Shaping a nanobody against a DUF5615 protein

Our target is a bacterial protein containing a DUF5615 domain, and our binder is a nanobody.

Here is the target: MIKFLADENFNNQIVRGILRQNPDIDLVRVQDVNLSGFDDPTVLDWAAKQERIVLTHDVATMITFAYQRIQVGLSMPGLFEVSRRVPVGLAIEEIILIAECSLEGEWEGQVRFLPLR

And here is the starting nanobody: QVQLVESGGGLVQAGDSLRLSCAASGRTDRIIEMAWFRQAPGKEREFVAAIITEIDITYYADSVRGRFTISKDNAKNTVNLRMNSLKSEDTAIYYCAAGDYLDLKYFSSESEFEYWGQGTQVTVSS

Computed backbone of the complex, before any changes:
Amino acid sequence: MIKFLADENFNNQIVRGILRQNPDIDLVRVQDVNLSGFDDPTVLDWAAKQERIVLTHDVATMITFAYQRIQVGLSMPGLFEVSRRVPVGLAIEEIILIAECSLEGEWEGQVRFLPLR
Amino acid sequence: QVQLVESGGGLVQAGDSLRLSCAASGRTDRIIEMAWFRQAPGKEREFVAAIITEIDITYYADSVRGRFTISKDNAKNTVNLRMNSLKSEDTAIYYCAAGDYLDLKYFSSESEFEYWGQGTQVTVSS
């Protein structure tokens, strides 16, 4: 099952809703793993070492660092944006579907907007 | 849905310059990469240049590197291709393409782009 890291500003209602609906999903927040206030390269490096897709509301701040990782041969398991305009229920459903239905490594090196459509 | 409209094509002489523009409209808030492809008669469509819309990262096919420049005007949702030192082998229909995801491991392949324009003809006479 796909694992996630929610960045510090990710909507906690989405996090709680995912874990309430499927408590087997491995999702942690930056603040849960002592990464509060750390810069994007550190967060991305930790996520890659943990084989976690990063969830954020704004990928633009992270794309440069994700690209730099790939350029030097480092892993980037995936980087997903959920717009703040996406309804919470839809975000929950989409992330659960991805966690349950994705193949291992399917999102390596990819930057995506959710819902995938 | 995203619509892409190319403009700026035409007939020019070898050595001339030409500027192509691609205007994007519709639901452009999810467009993360834009690119130019071209197709010469009897050939498969080939990659020319791409730009990641939120950062200054550009890619070029070897055949155009140093001659062509891709740029984006974010205020107008427009991507431009400035083509200098044109050669007869640059004759092709040029297509604008846009995608709503990135695969950071690969150069921009056709399969990464969901949205395509109708194309604009560039003809370079010797």

The site pairs a helix, carrying the target's Ile63, Ala66, Tyr67 and Ile70, with a strand running from Gln110 to Phe113. We number each chain sequentially, without an antibody scheme. Every structure is predicted, and every verdict on binding is computed from those structures rather than measured. Changes are made to the best nanobody so far, which we call the template.

When Ile32Arg + Tyr101Lys + Leu102Phe + Leu104Arg is introduced, the predicted complex is far weaker. No reliable pose emerges. The binder's Ile32 in CDR1 and Leu102 and Leu104 in CDR3 all rested on the target's Val111. Charges on this greasy surface are a plausible problem, though we cannot single out one change.

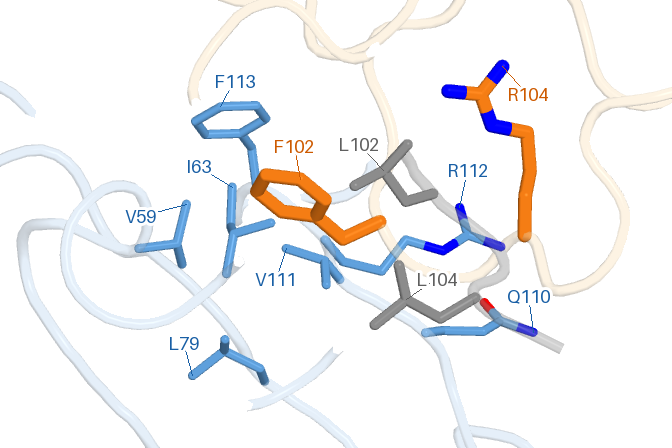
Leu104Arg and Leu102Phe are laid onto the earlier pose near the target's Ile63, Val111 and Phe113, with old side chains gray, new ones orange and target residues blue. The close-ups each come from a single predicted structure, whose polar contacts are dashed; the description keeps to bonds found in a majority of the models.

Ile32Ala + Glu54His is likely neutral for binding, so the template stays. The small alanine loses the target's Ile63 and Val111 but keeps Phe113. In CDR2, histidine trades the target's Ala60 for Phe113, and CDR3 picks up the target's Gln110. These gains may offset the losses.

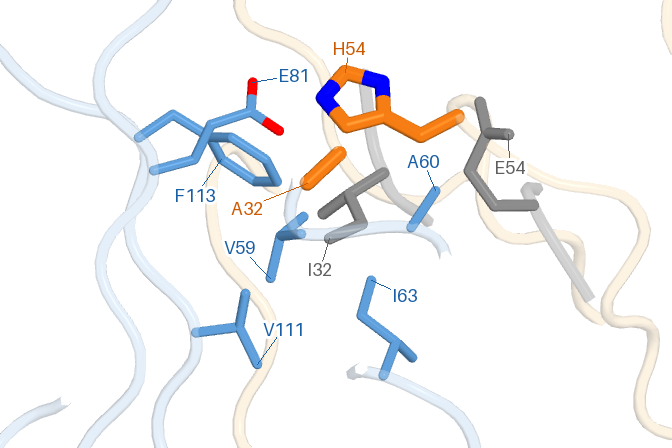
Ile32Ala and Glu54His appear with the target's Ala60, Ile63, Val111 and Phe113.

The Arg30Lys + Leu102Phe + Asp103Trp + Lys105Pro variant is predicted to bind far worse, and we drop it. Its placement is uncertain. In the template, the binder's Arg30 hydrogen-bonds to the target's backbone at Phe113 and Pro115, Leu102 at Val111, and Lys105 at Glu108. Two bulky rings and a proline might distort CDR3 enough to break its share of these bonds.

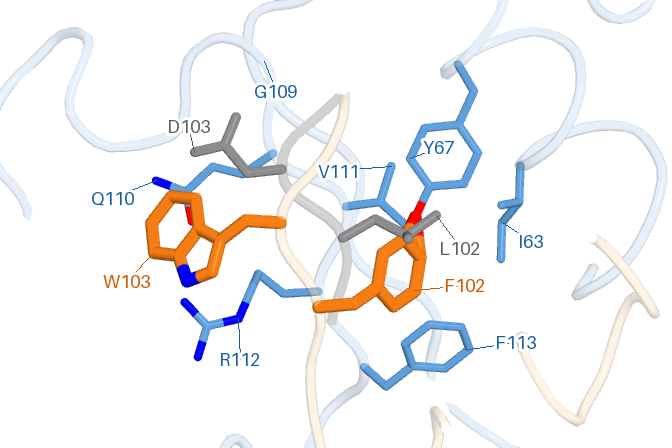
Leu102Phe and Asp103Trp are shown with the target's Ile63 and Gly109 through Phe113.

If the binder takes on Ile57Val, its engagement will likely be enhanced, and we have a new template. This CDR2 side chain leaves the target's Tyr67 for Ala60 and Ile63. The binder's Ile55 gains the target's Val59 and Phe113, although Arg30 loses its bond to the target's Pro115. Removing one carbon seems to let the loop settle differently against the helix.

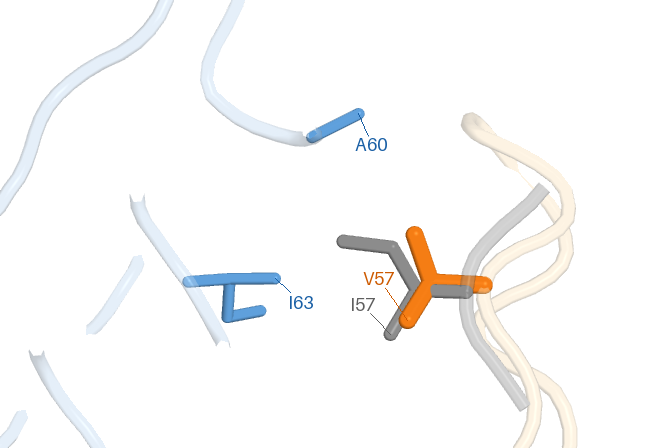
Ile57Val is shown by the target's Ala60 and Ile63, with the old binder laid onto the new pose.

The expected consequence of Phe107Asp is preserved binding, and the template stays. This CDR3 ring lay against the target's Tyr67, while aspartate finds no lasting partner. The pose shifts, with CDR2 shedding contacts and the binder's Arg30 bonding to the backbone of the target's Phe113 and Pro115. The ring appears dispensable.

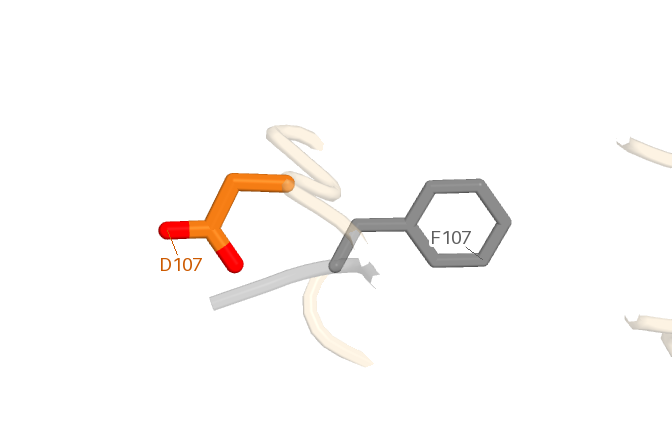
Phe107Asp is shown with the old binder laid onto the new pose and no target residue close enough to draw.

Next the binder is changed by Glu54Met + Leu102Val. What follows is a predicted enhancement, and we carry both forward. Glutamate touched only the target's Phe113, whereas methionine also covers Val59, Ala60 and Ile63, a nonpolar patch that should suit it. Valine keeps leucine's packing and backbone bond with the target's Val111. The pose also shifts, restoring the backbone bonds made by the binder's Arg30, so the credit is hard to divide.

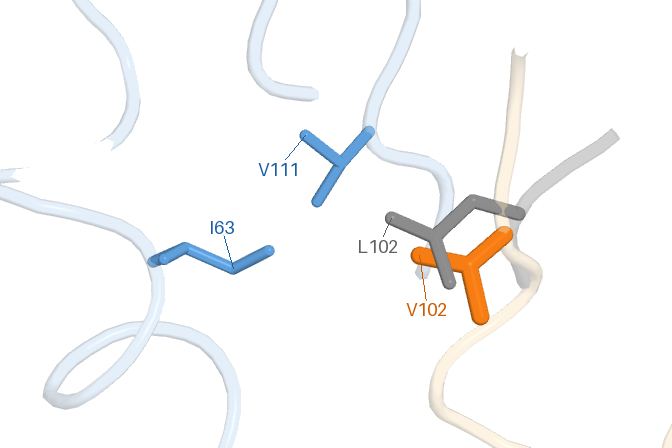
Leu102Val appears beside the target's Ile63 and Val111.

When Gly99Ala + Asp103Asn + Leu104Phe + Lys105Asn is introduced, the modelled complex is tighter, and this becomes the template. Phenylalanine keeps leucine's contacts with the target's Ala66, Tyr67, Ile70 and Val111, along with the backbone bond to Gly109, and adds Ile63. Fuller packing between helix and strand may explain the gain. Among the other binder changes, Ala99 makes no steady contact, Asn103 stays on the target's Gln110, and Asn105 only grazes what lysine leaned on.

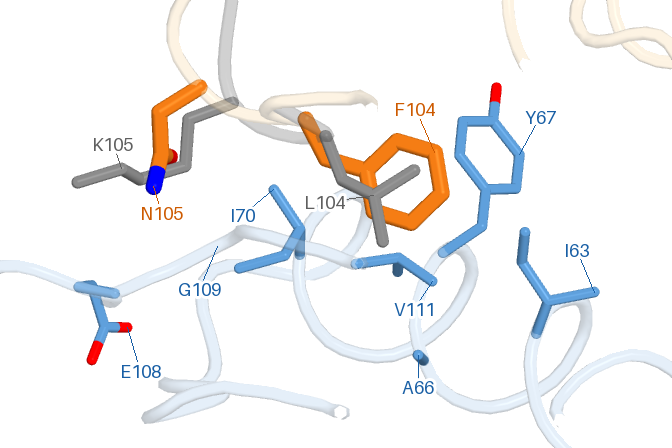
Leu104Phe and Lys105Asn are shown with the target's Ile63, Ala66, Tyr67, Ile70, Glu108 and Val111.

Tyr59Gly + Asp100Arg + Tyr101Val + Phe104Asn is likely very detrimental to binding, and we discard it. The variant has no dependable pose. Three binder rings vanish together: Tyr59 from the target's Tyr67, Tyr101 from its Arg112, and Phe104 from between helix and strand, where a small, polar asparagine is probably a poor substitute.

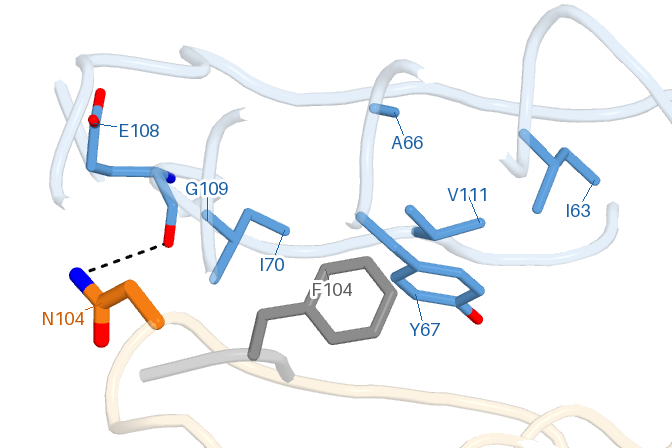
Phe104Asn appears among the target's Ile63, Ala66, Tyr67, Ile70 and Val111.

The Met54Trp + Asp100Arg + Asn103Pro + Phe104Glu variant is predicted to bind far worse and is set aside. We cannot trust its placement. Glutamate would put a charge in the ring's hydrophobic seat, proline could strain CDR3 beside the target's Gln110, and tryptophan might crowd the target's Val59 and Ile63. Any of these could contribute.

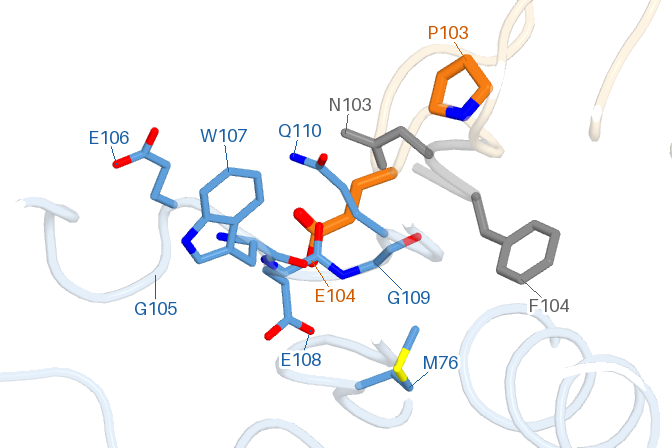
Phe104Glu and Asn103Pro are laid onto the earlier pose near the target's Glu108, Gly109 and Gln110.

If the binder takes on Ile32Val + Asp100Leu + Val102Thr + Phe104Met, its engagement will likely be severely impaired, so the template stands. The binder's Val32 and Thr102 both stop packing against the target's Val111, although threonine keeps the backbone bond. Methionine loses the target's Ala66, and Leu100 merely brushes the strand. The binder's Arg30 also loses its bond to the target's Phe113. Several small losses seem to add up.

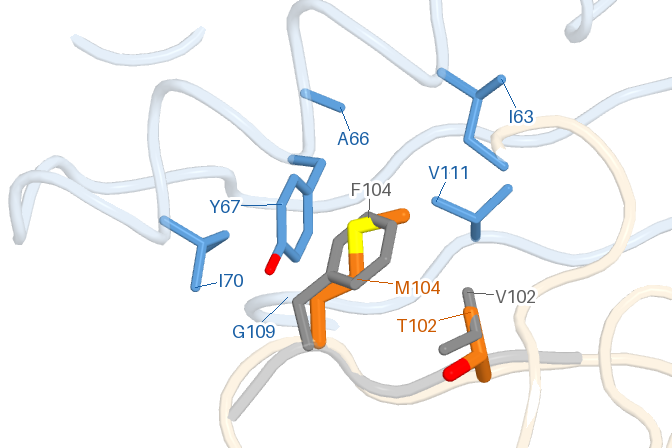
Phe104Met and Val102Thr are shown with the target's Ile63, Ala66, Tyr67, Ile70 and Val111.

The expected consequence of Asp29Glu + Ile32Leu + Tyr106Lys + Glu110Gln is strengthened binding, and we adopt all four. Leucine covers the target's Val111 and Phe113 as isoleucine did, and the other three positions have no stable contact before or after. The binder's Met54 regains the target's Ala60, but the contacts explain little of the gain.

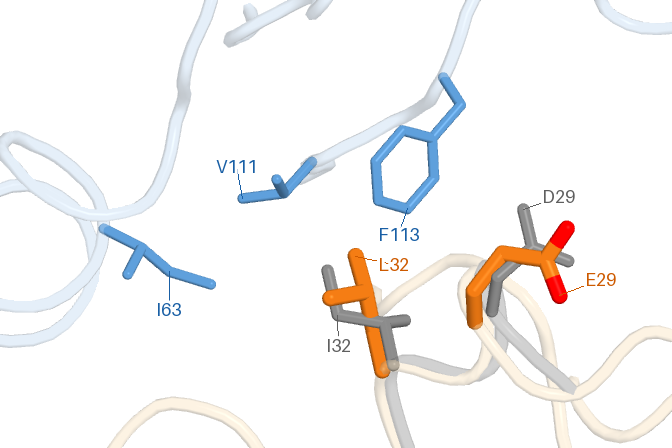
Ile32Leu and Asp29Glu are shown with the target's Ile63, Val111 and Phe113.

Now the binder is changed by Asp56Gly + Phe107Val. What follows is a predicted improvement, giving us a new template. Neither position holds a steady contact here, before or after. Glycine might relax the CDR2 turn, but the contacts offer no explanation.

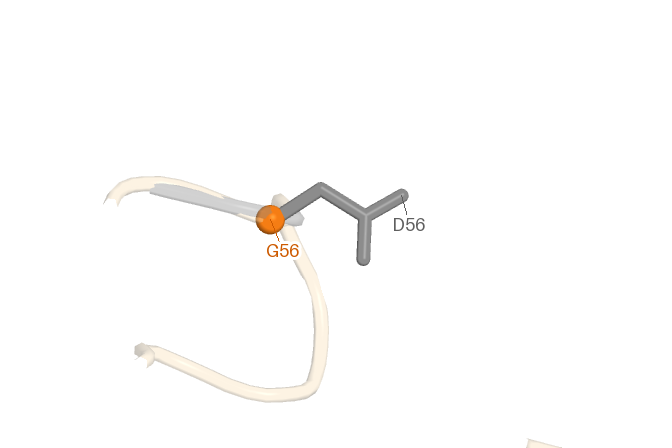
Asp56Gly is shown with no target residue close enough to draw.

When Met54Glu + Tyr101Trp + Val102Leu + Glu114Gln is introduced, the predicted complex is weaker, and we keep the template. Glutamate retains the target's Ile63 but gives up Val59 and Ala60. Glutamine forfeits a salt bridge with the target's Arg117, while tryptophan stays against Arg112. Leucine reaches the target's Ile63 as the binder's Phe104 loses Ile63 and Val111, which suggests the two side chains compete for room.

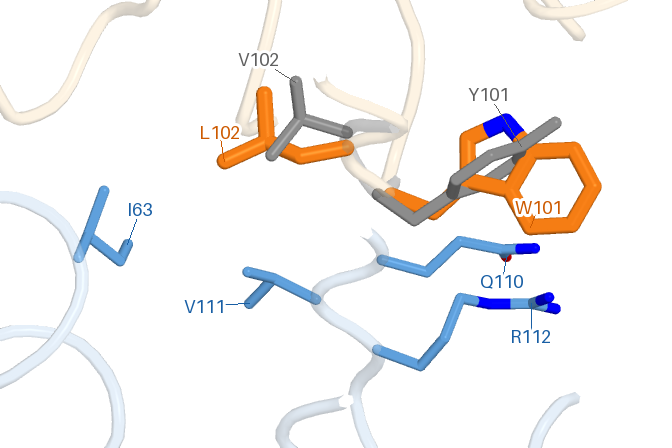
Val102Leu and Tyr101Trp appear with the target's Ile63, Gln110, Val111 and Arg112.

Asn103Leu + Phe104Leu is likely detrimental to binding, and the template stays. The binder's Leu103 still meets the target's Gln110, and Leu104 keeps every contact of the ring except the target's Ile63. That supports a role for the ring's reach, though losing the polar asparagine could matter too.

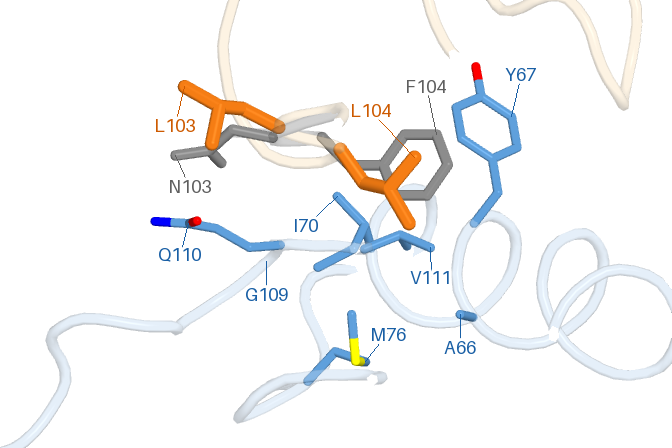
Phe104Leu and Asn103Leu are shown with the target's Ala66, Tyr67, Ile70, Gln110 and Val111.

The Tyr101Arg + Phe104Ile variant is expected to bind worse, and we drop it. Where tyrosine lay against the target's Arg112, arginine brings a like charge that probably repels it. Isoleucine misses the target's Ile63 and Val111, and the binder's Arg30 loses its bond to the target's Phe113.

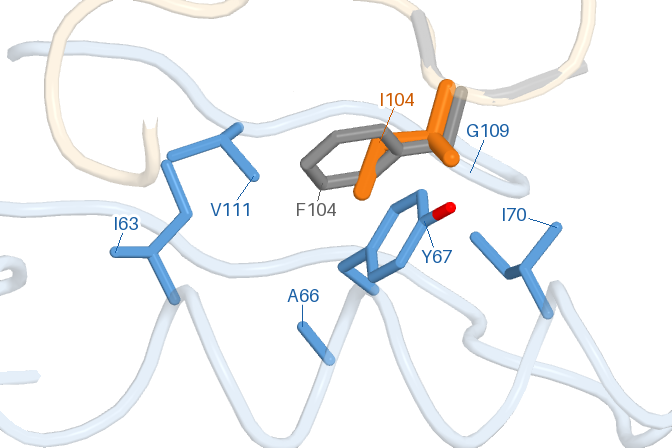
Phe104Ile appears among the target's Ile63, Ala66, Tyr67, Ile70 and Val111.

Our best design is therefore the template that emerged with Asp56Gly + Phe107Val. Its interface is modelled with confidence, and it is predicted to bind far better than the starting nanobody.

Here is its sequence: QVQLVESGGGLVQAGDSLRLSCAASGRTERILEMAWFRQAPGKEREFVAAIITMIGVTYYADSVRGRFTISKDNAKNTVNLRMNSLKSEDTAIYYCAAADYVNFNKVSSQSEFEYWGQGTQVTVSS

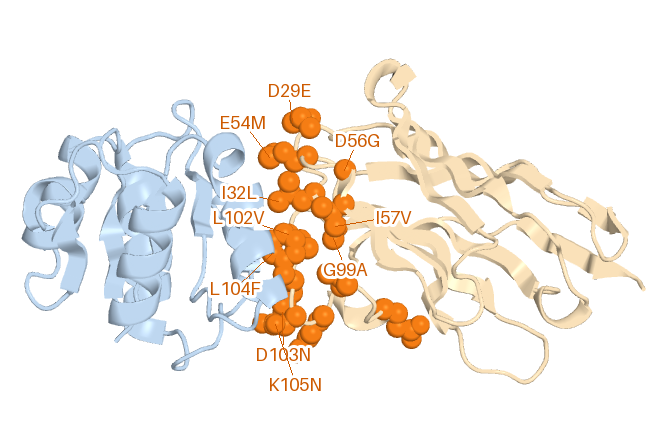
The whole final complex shows the target in pale blue and the binder in pale orange, with orange spheres for side chains that differ from the start.

So what does this target want? Bearing in mind that most changes came in groups, the predictions favor hydrophobic packing on the helix and backbone hydrogen bonds along the strand. In CDR3, they favor phenylalanine at binder position 104, spanning the target's Ile63, Ala66, Tyr67, Ile70 and Val111, beside a compact valine at 102. The backbones of these two positions bond to the target's Gly109 and Val111, respectively.

Around that core, they favor nonpolar binder residues: Met54, Ile55 and Val57 on the helix, and Leu32 on the strand. At the rim, the binder's Arg30 holds the backbone of the target's Phe113 and Pro115, its Tyr101 lies against the target's Arg112, and its Glu114 and Tyr115 engage the target's Arg117. On the binder, the predictions argue against charged, polar or smaller residues at 104, a ring at 102, positive charge at 101, and proline at 103 or 105.